# Side-chain substitutions in a minibinder for a MarR family regulator

The surface this binder covers is mostly helical, with a hydrophobic middle of leucine, isoleucine, alanine and aromatic side chains and a rim of polar and charged ones. It belongs to a MarR family transcriptional regulator from a Candidatus Bathyarchaeota archaeon. None of these binders has been made or assayed; all structures and binding effects are computed.

Target sequence: MARISVFKGRDARLNKAIFWILAKQGSLTIYDLWRKLRTQRDFAYIPYNTVNRRVRALEEKGYIEKSGERKTKTGFSVKLYQLSARAYLALLLDRINLDDFIEKAPHDSIIAAISAIIFSG

Starting binder, 63 residues: DLEEISEEEAERRAEDFLRRIRGTELGRELSIIMEGIRRRRDTFSDEEFIALYALIAGMAYLQ

A model of the two together, with the target as the first chain:
Amino acid sequence: MARISVFKGRDARLNKAIFWILAKQGSLTIYDLWRKLRTQRDFAYIPYNTVNRRVRALEEKGYIEKSGERKTKTGFSVKLYQLSARAYLALLLDRINLDDFIEKAPHDSIIAAISAIIFSG
Amino acid sequence: DLEEISEEEAERRAEDFLRRIRGTELGRELSIIMEGIRRRRDTFSDEEFIALYALIAGMAYLQ
């Protein structure tokens, strides 16, 4: 099955890493997200601004959304970010092999899934 | 097909599958995803939510 576009291309690894960190943690500031990315071998040297731009791009595409604010130790307010519902759907669909699903799943499960897609709005 | 899976039945099938695979990487991933989706239940219509459970339930047949 072809991967969903947010998980294709040169940003795929970083996008997926961001998605899984947020899925596991809930809401984070971009700074906290950056710190967690740096604990991963693939992103140990990732610049903060690269993460900031990636989060903003994912927000523009509707995958990440603001979820609140937190005060820093210096008293400034910083935004918290979380995955949108769209991002969780993307993660779920990324785990499905569509050819296998249609071939093997019971017809009522397939029809229910298709019906929900048709009625979404 | 005139038969549609009810929300209760879709949920039951999905939860049974998730329970069976709880110790696997896939089970851990799906549990995280579904918890996130449940926290956002109000974003989905009943039909959309049934479809999400139906997708999970259908994955049982891929194993």

At the start, the binder's second helix lies across the target's Trp20, Tyr88 and Leu92, and its third helix runs from Leu89 toward Phe101 and Pro106. Each candidate is built on the running best, initially this design, and compared with it. Substitutions are always in the binder.

## Isoleucine 33 to alanine

Under isoleucine 33 to alanine, predicted binding is worse, and the starting design stays. Ile33, in the second helix, rests against the target's Trp20, Leu91 and Leu92, whereas alanine reaches only Leu92. A methyl group probably leaves this hydrophobic patch underfilled.

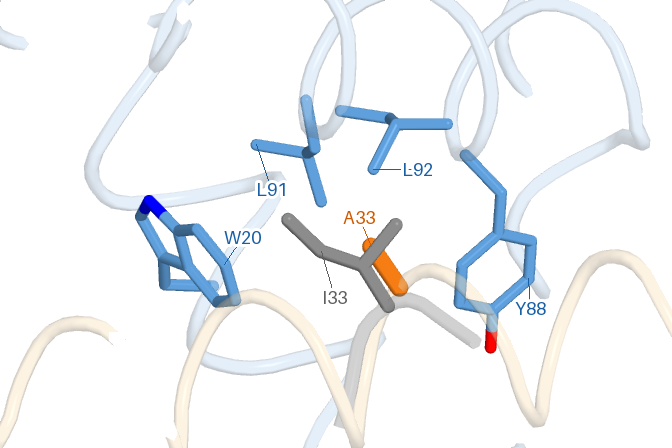
Isoleucine 33 to alanine, with the old side chain gray, the new one orange, and the target's Trp20, Tyr88, Leu91 and Leu92 blue. These views use one predicted model apiece and draw its polar contacts as dashes; the description keeps to bonds found in a majority of the models.

## Phenylalanine 44 to tyrosine, glutamate 48 to leucine, alanine 51 to leucine

Together, these substitutions are likely detrimental to binding and are dropped. In the loop, Tyr44 keeps phenylalanine's contact with the target's Ala85. In the third helix, Leu48 only brushes Ala85, and Leu51 trades close contact with the target's Ala116 for a faint one with Ile117. The added bulk seems to buy little, though no single substitution can be blamed.

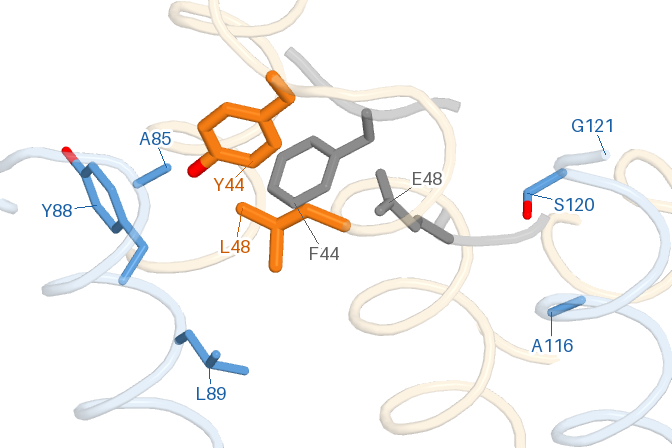
Phenylalanine 44 to tyrosine and glutamate 48 to leucine, with the target's Ala85, Tyr88 and Leu89.

## Isoleucine 50 to tryptophan

The isoleucine 50 to tryptophan variant is predicted to underperform the running best and is set aside. Ile50, in the third helix, has no steady target contact, and tryptophan merely grazes the target's Ala112. Meanwhile the binder's Ile33 loses the target's Leu92, so the large ring may disturb the fit indirectly.

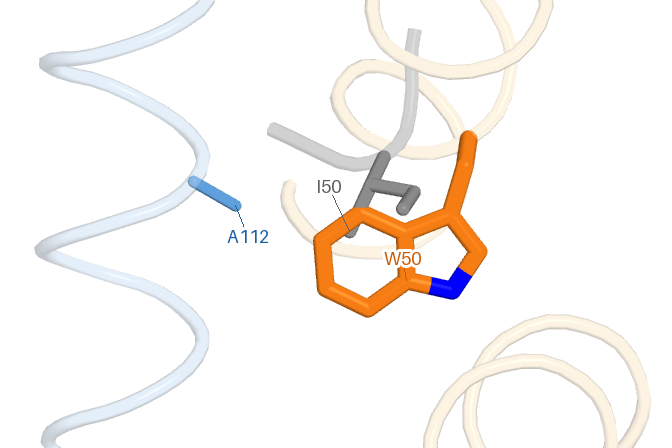
Isoleucine 50 to tryptophan, with the target's Ala112.

## Arginine 40 to asparagine

In the model, arginine 40 to asparagine appears to boost binding, giving a new running best. Arg40, late in the second helix, forms a salt bridge with the target's Glu65 and hydrogen bonds to Gln82 and the Leu83 backbone. Asparagine gives these up and lies against the target's Ala85. The contacts alone do not explain the gain, although exposed polar bonds can be worth little once the cost of shedding water and immobilizing a long side chain is paid.

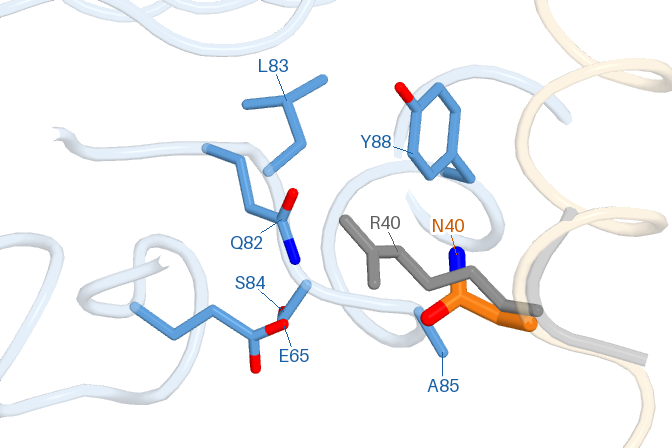
Arginine 40 to asparagine, with the target's Glu65, Gln82, Leu83 and Ala85.

## Leucine 62 to asparagine

The expected effect of leucine 62 to asparagine is to weaken binding, so leucine stays. At the end of the third helix, both side chains touch the target's Asp100 and Phe101, and asparagine adds a hydrogen bond to the Phe101 backbone. That bond apparently cannot replace a nonpolar side chain beside the aromatic ring.

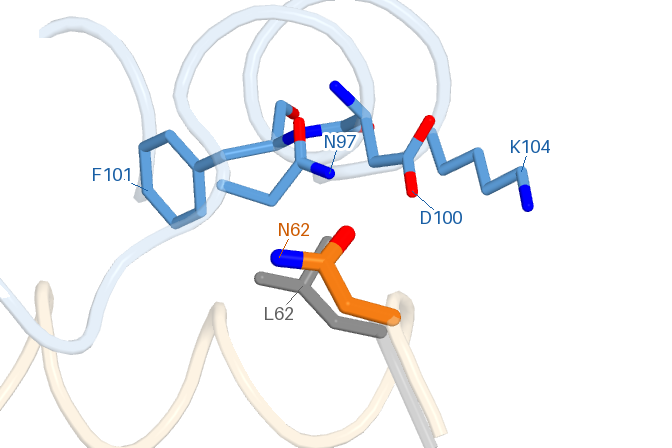
Leucine 62 to asparagine, with the target's Asp100 and Phe101.

## Leucine 62 to tryptophan

With leucine 62 to tryptophan, modelled binding is also worse, and leucine again stays. Tryptophan keeps the target's Asp100 and Phe101 and extends to Ile96 and Lys104. Since both a polar residue and a larger hydrophobic one fall short, this site probably favors leucine's size as well as its nonpolar character.

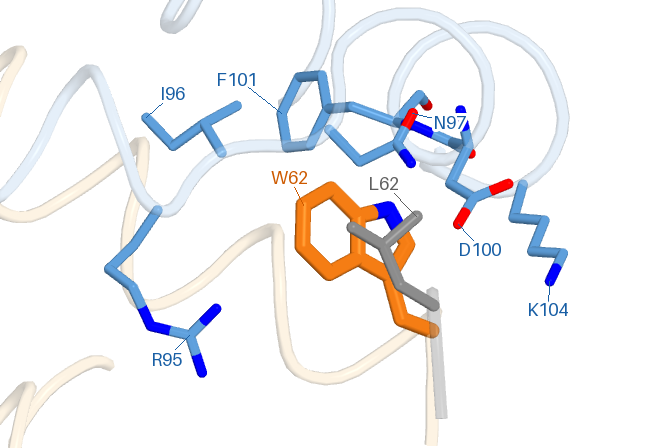
Leucine 62 to tryptophan, with the target's Ile96, Asp100, Phe101 and Lys104.

## Leucine 2 to proline

Leucine 2 to proline is likely neutral for binding and is not adopted. Leu2, in the binder's opening loop, leans on the target's Asp108 and Ala112, while proline makes no lasting contact. These peripheral contacts seem to contribute little.

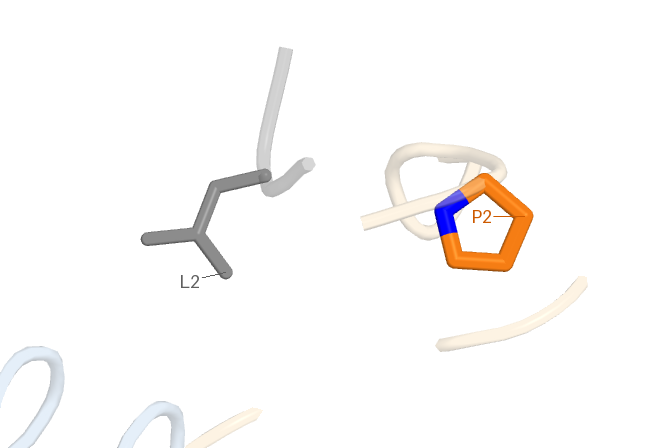
Leucine 2 to proline, with the old binder laid onto the new pose and no target residue near enough to draw.

## Alanine 51 to leucine, methionine 59 to leucine

This variant's predicted binding falls far below that of the running best, which stands. Ala51 fits against the target's Ala112 and Ala116, but leucine retains only Ala112. Farther along the third helix, Met59 lies on the target's Arg95 and Ile96, whereas leucine meets Phe101 instead. Branched side chains may keep this helix from seating closely, but the two effects cannot be separated.

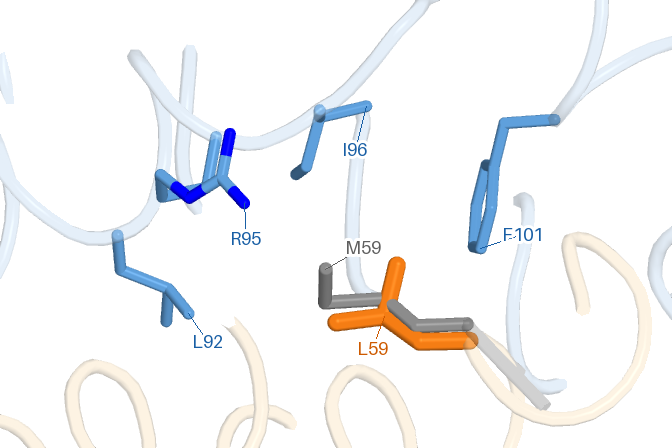
Methionine 59 to leucine, with the target's Leu92, Arg95, Ile96 and Phe101.

## Isoleucine 37 to methionine

By the computation, isoleucine 37 to methionine appears to improve binding, and it is carried forward. In the running best, Ile37 of the second helix only skims the target's Tyr88 and Leu92. Methionine settles against Tyr88, which the binder's Ile33 now reaches too. A longer, flexible, sulfur-containing side chain plausibly follows the aromatic ring better than isoleucine can.

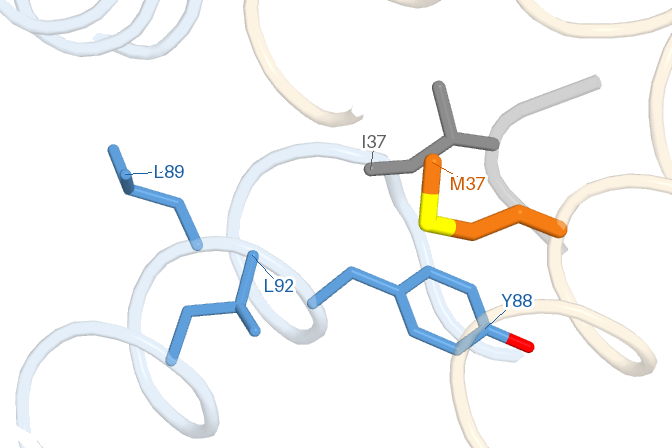
Isoleucine 37 to methionine, with the target's Tyr88, Leu89 and Leu92.

## Arginine 13 to glutamate, leucine 26 to phenylalanine, tyrosine 61 to leucine

These substitutions are expected to weaken binding and are discarded. In the first helix, Glu13 loses arginine's salt bridge with the target's Asp108. Phe26, in the second, touches the target's Arg95 as leucine does. In the third, Tyr61 covers the target's Lys104, Ala105 and Pro106, while leucine just brushes Pro106. The charge reversal or the reduced coverage could matter, but neither is isolated.

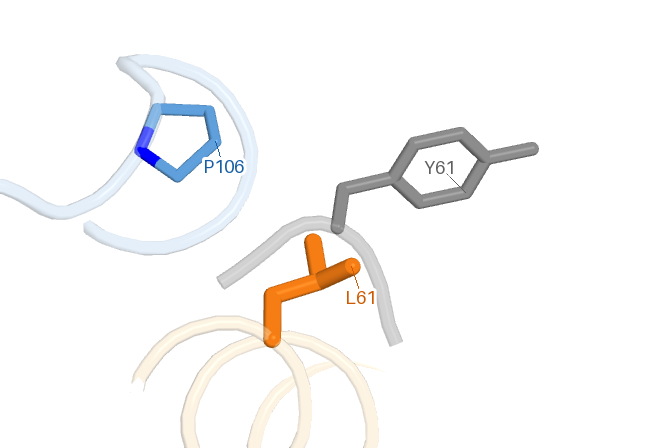
Tyrosine 61 to leucine, with the target's Pro106 and the old binder laid onto the new pose.

## Glycine 36 to alanine, leucine 55 to asparagine

Under this pair, predicted binding is far worse, and the running best holds. The variant cannot be placed reliably on the target, so its contacts are unknown. Beforehand, Gly36 in the second helix lightly touches the target's Ala23 and Tyr88, and Leu55 in the third nestles among Leu92, Phe101 and Ala113. Burying an amide there is probably costly, though the methyl added at 36 could also interfere.

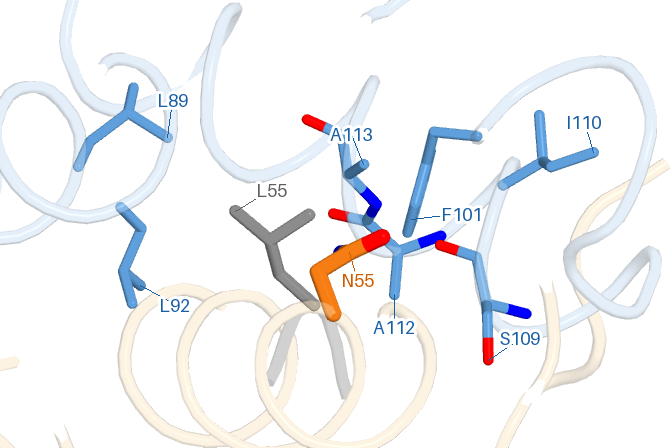
Leucine 55 to asparagine, with the variant laid onto the earlier design's pose beside the target's Leu92, Phe101 and Ala113.

## Glutamate 3 to arginine, glutamate 35 to aspartate

These substitutions are likely beneficial for binding, and both enter the running best. Neither position, in the opening loop or the second helix, contacts the target steadily before or after. The binder's Leu52 gains the target's Tyr88, while Leu2 and Leu26 lose contacts. These shifts offer no clear explanation.

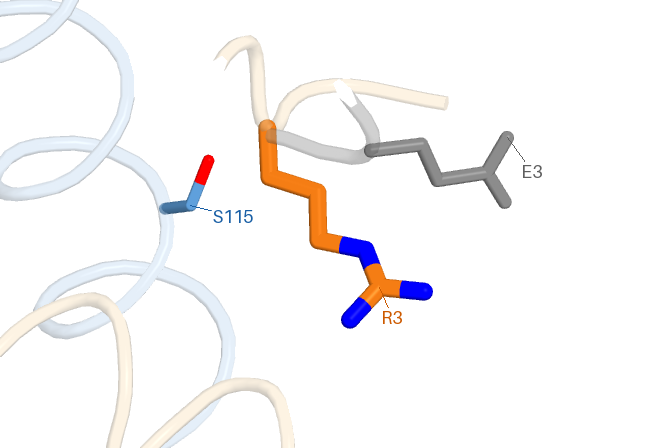
Glutamate 3 to arginine, with the target's Ser115 and the old binder laid onto the new pose.

## Isoleucine 56 to tryptophan

The isoleucine 56 to tryptophan variant underperforms the running best in predicted binding and is rejected. At this third-helix position, both side chains touch the target's Leu92, so the ring finds no new partner. Contacts shift elsewhere, with the binder's Ile33 losing the target's Tyr88, which suggests that the extra volume displaces neighbors.

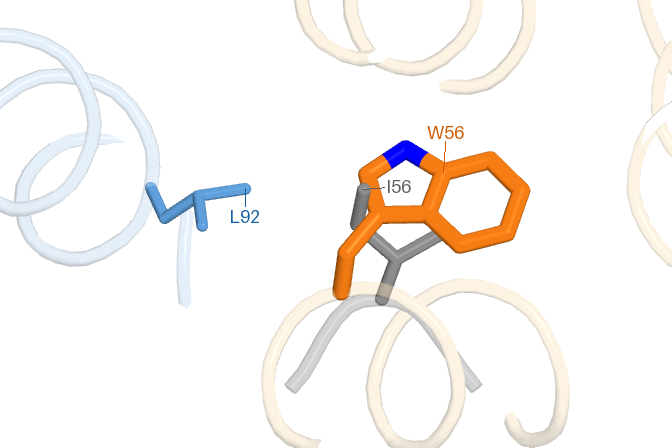
Isoleucine 56 to tryptophan, with the target's Leu92.

## Threonine 43 to serine, tyrosine 53 to phenylalanine, glycine 58 to alanine

In the model, this combination appears to boost binding and becomes the running best. At the end of the second helix, Thr43 only grazes the target's Glu65 and Gln82, whereas serine hydrogen bonds to Gln82. Position 53 has no steady target contact either way. In the third helix, Ala58 turns glycine's faint contacts with the target's Phe101 and Ser109 into firm ones, and alanine generally stabilizes helices too. The credit cannot be divided. The salt bridge from the binder's Arg13 to the target's Asp108 disappears, so it seems dispensable.

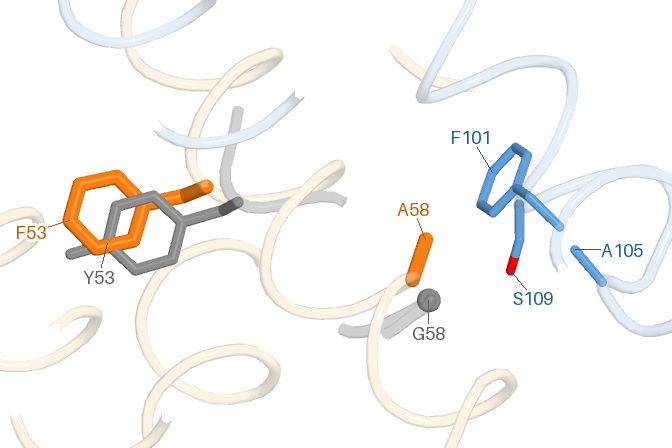
Glycine 58 to alanine and tyrosine 53 to phenylalanine, with the target's Phe101, Ala105 and Ser109.

## Leucine 2 to proline

On this newer background, leucine 2 to proline is expected to leave binding as it is, and leucine stays. Leu2 now rests on the target's Ser115 and Phe119, and proline gives up both. Its shifting, expendable contacts suggest that position 2 is no anchor.

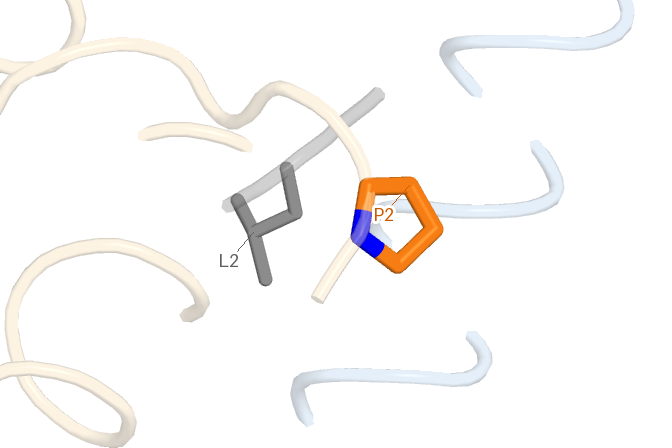
Leucine 2 to proline, with the old binder laid onto the new pose and no target residue within drawing range.

## Phenylalanine 44 to methionine

Under phenylalanine 44 to methionine, predicted binding is essentially unaffected, and phenylalanine is retained. Both reach from the loop to the target's Ala85 and Tyr88. Nonpolar coverage seems sufficient here, with or without a ring.

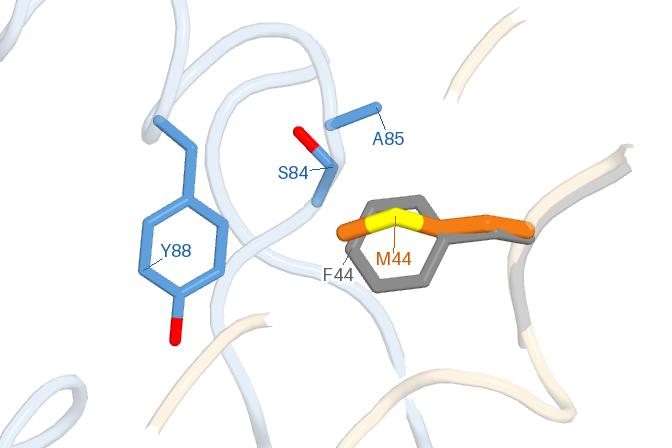
Phenylalanine 44 to methionine, with the target's Ser84, Ala85 and Tyr88.

## Leucine 26 to valine, glutamate 47 to alanine, leucine 55 to asparagine

These substitutions are likely highly detrimental to binding and are dropped. Valine loosens Leu26's contact with the target's Arg95, and alanine loses Glu47's contact with the target's Phe119. Leu55 touches the target's Leu92, Ile96, Ala113 and Ala116, of which asparagine keeps only Ala113. Both candidates carrying Asn55 suffer large predicted losses, making it the main suspect, although it is never tried alone.

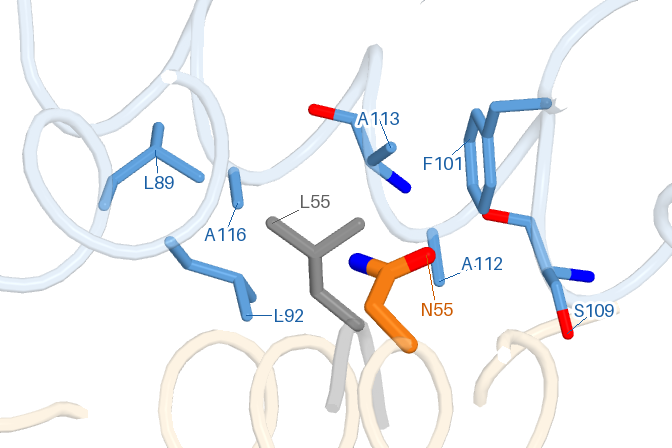
Leucine 55 to asparagine, with the target's Leu92, Phe101, Ala113 and Ala116.

## Leucine 2 to glutamate, methionine 37 to phenylalanine, asparagine 40 to glutamine

This variant is predicted to underperform the running best by a wide margin and is discarded. No trustworthy bound arrangement emerges. In the running best, Leu2 touches the target's Ser115 and Phe119, Met37 its Tyr88, and Asn40 its Gln82. Since position 2 tolerates proline, crowding at 37 or 40 is a reasonable guess, but the new charge could also contribute.

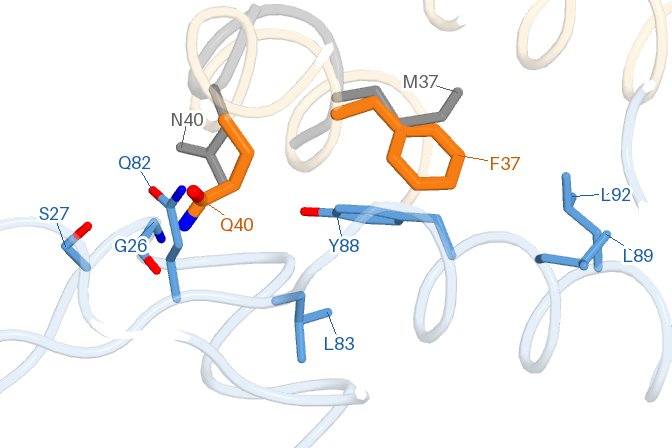
Asparagine 40 to glutamine and methionine 37 to phenylalanine, with the variant laid onto the earlier design's pose beside the target's Gln82 and Tyr88.

## Tyrosine 61 to asparagine

By the computation, tyrosine 61 to asparagine appears neutral for binding, so tyrosine stays. Tyr61 lies against the target's Pro106 and Ser109. Asparagine keeps Pro106 and hydrogen bonds to Ser109, perhaps compensating for the missing ring.

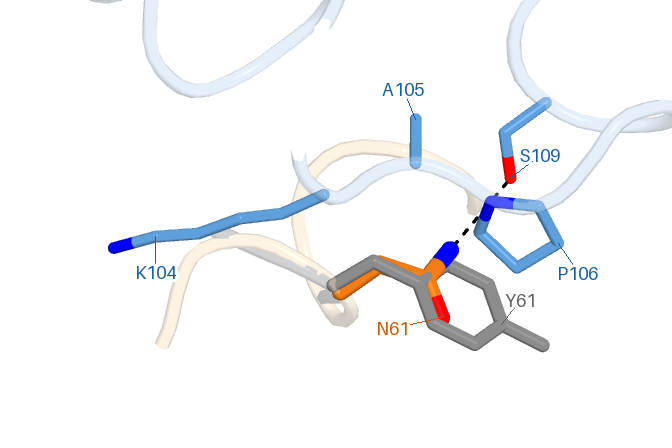
Tyrosine 61 to asparagine, with the target's Lys104, Pro106 and Ser109.

## The overall best design

The overall best has a confidently modelled interface and far better predicted binding than the start. It carries Arg3, Asp35, Met37, Asn40, Ser43, Phe53 and Ala58.

Final binder: DLREISEEEAERRAEDFLRRIRGTELGRELSIIMDGMRRNRDSFSDEEFIALFALIAAMAYLQ

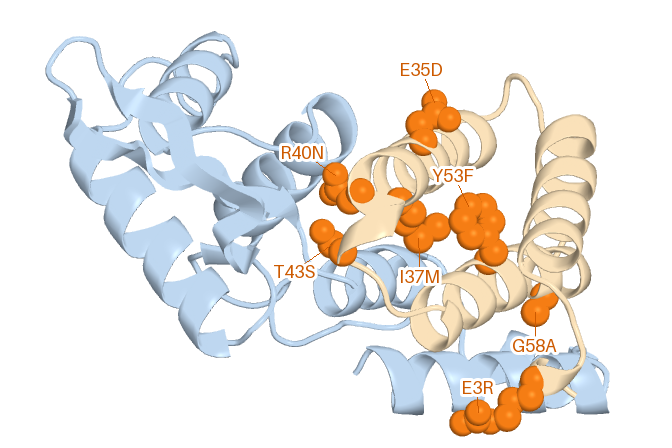
The whole final complex, with the target pale blue, the binder pale orange, and side chains that differ from the start as orange spheres.

## What this target wants from a binder

The predictions favor closely fitted, medium-sized hydrophobic side chains on the binder's second and third helices. Ile33 covers the target's Trp20, Tyr88, Leu91 and Leu92, with flexible Met37 beside Tyr88. The binder's Leu55, Ile56, Met59 and Leu62 follow the target's surface from Leu92 through Ile96 to Phe101. Alanine seems suited to binder positions 51 and 58, although that evidence comes from combined substitutions.

Near the target's Gln82, the predictions favor short polar residues: asparagine over arginine at binder position 40 and, less certainly, serine at 43. Other edge positions are permissive, with proline tolerated at 2, methionine at 44 and asparagine at 61.

The predictions argue against shrinking position 33 to alanine, putting asparagine at 62 or probably 55, and introducing tryptophan at 50, 56 or 62. On this surface, they favor a good fit over added bulk or extra polar bonds.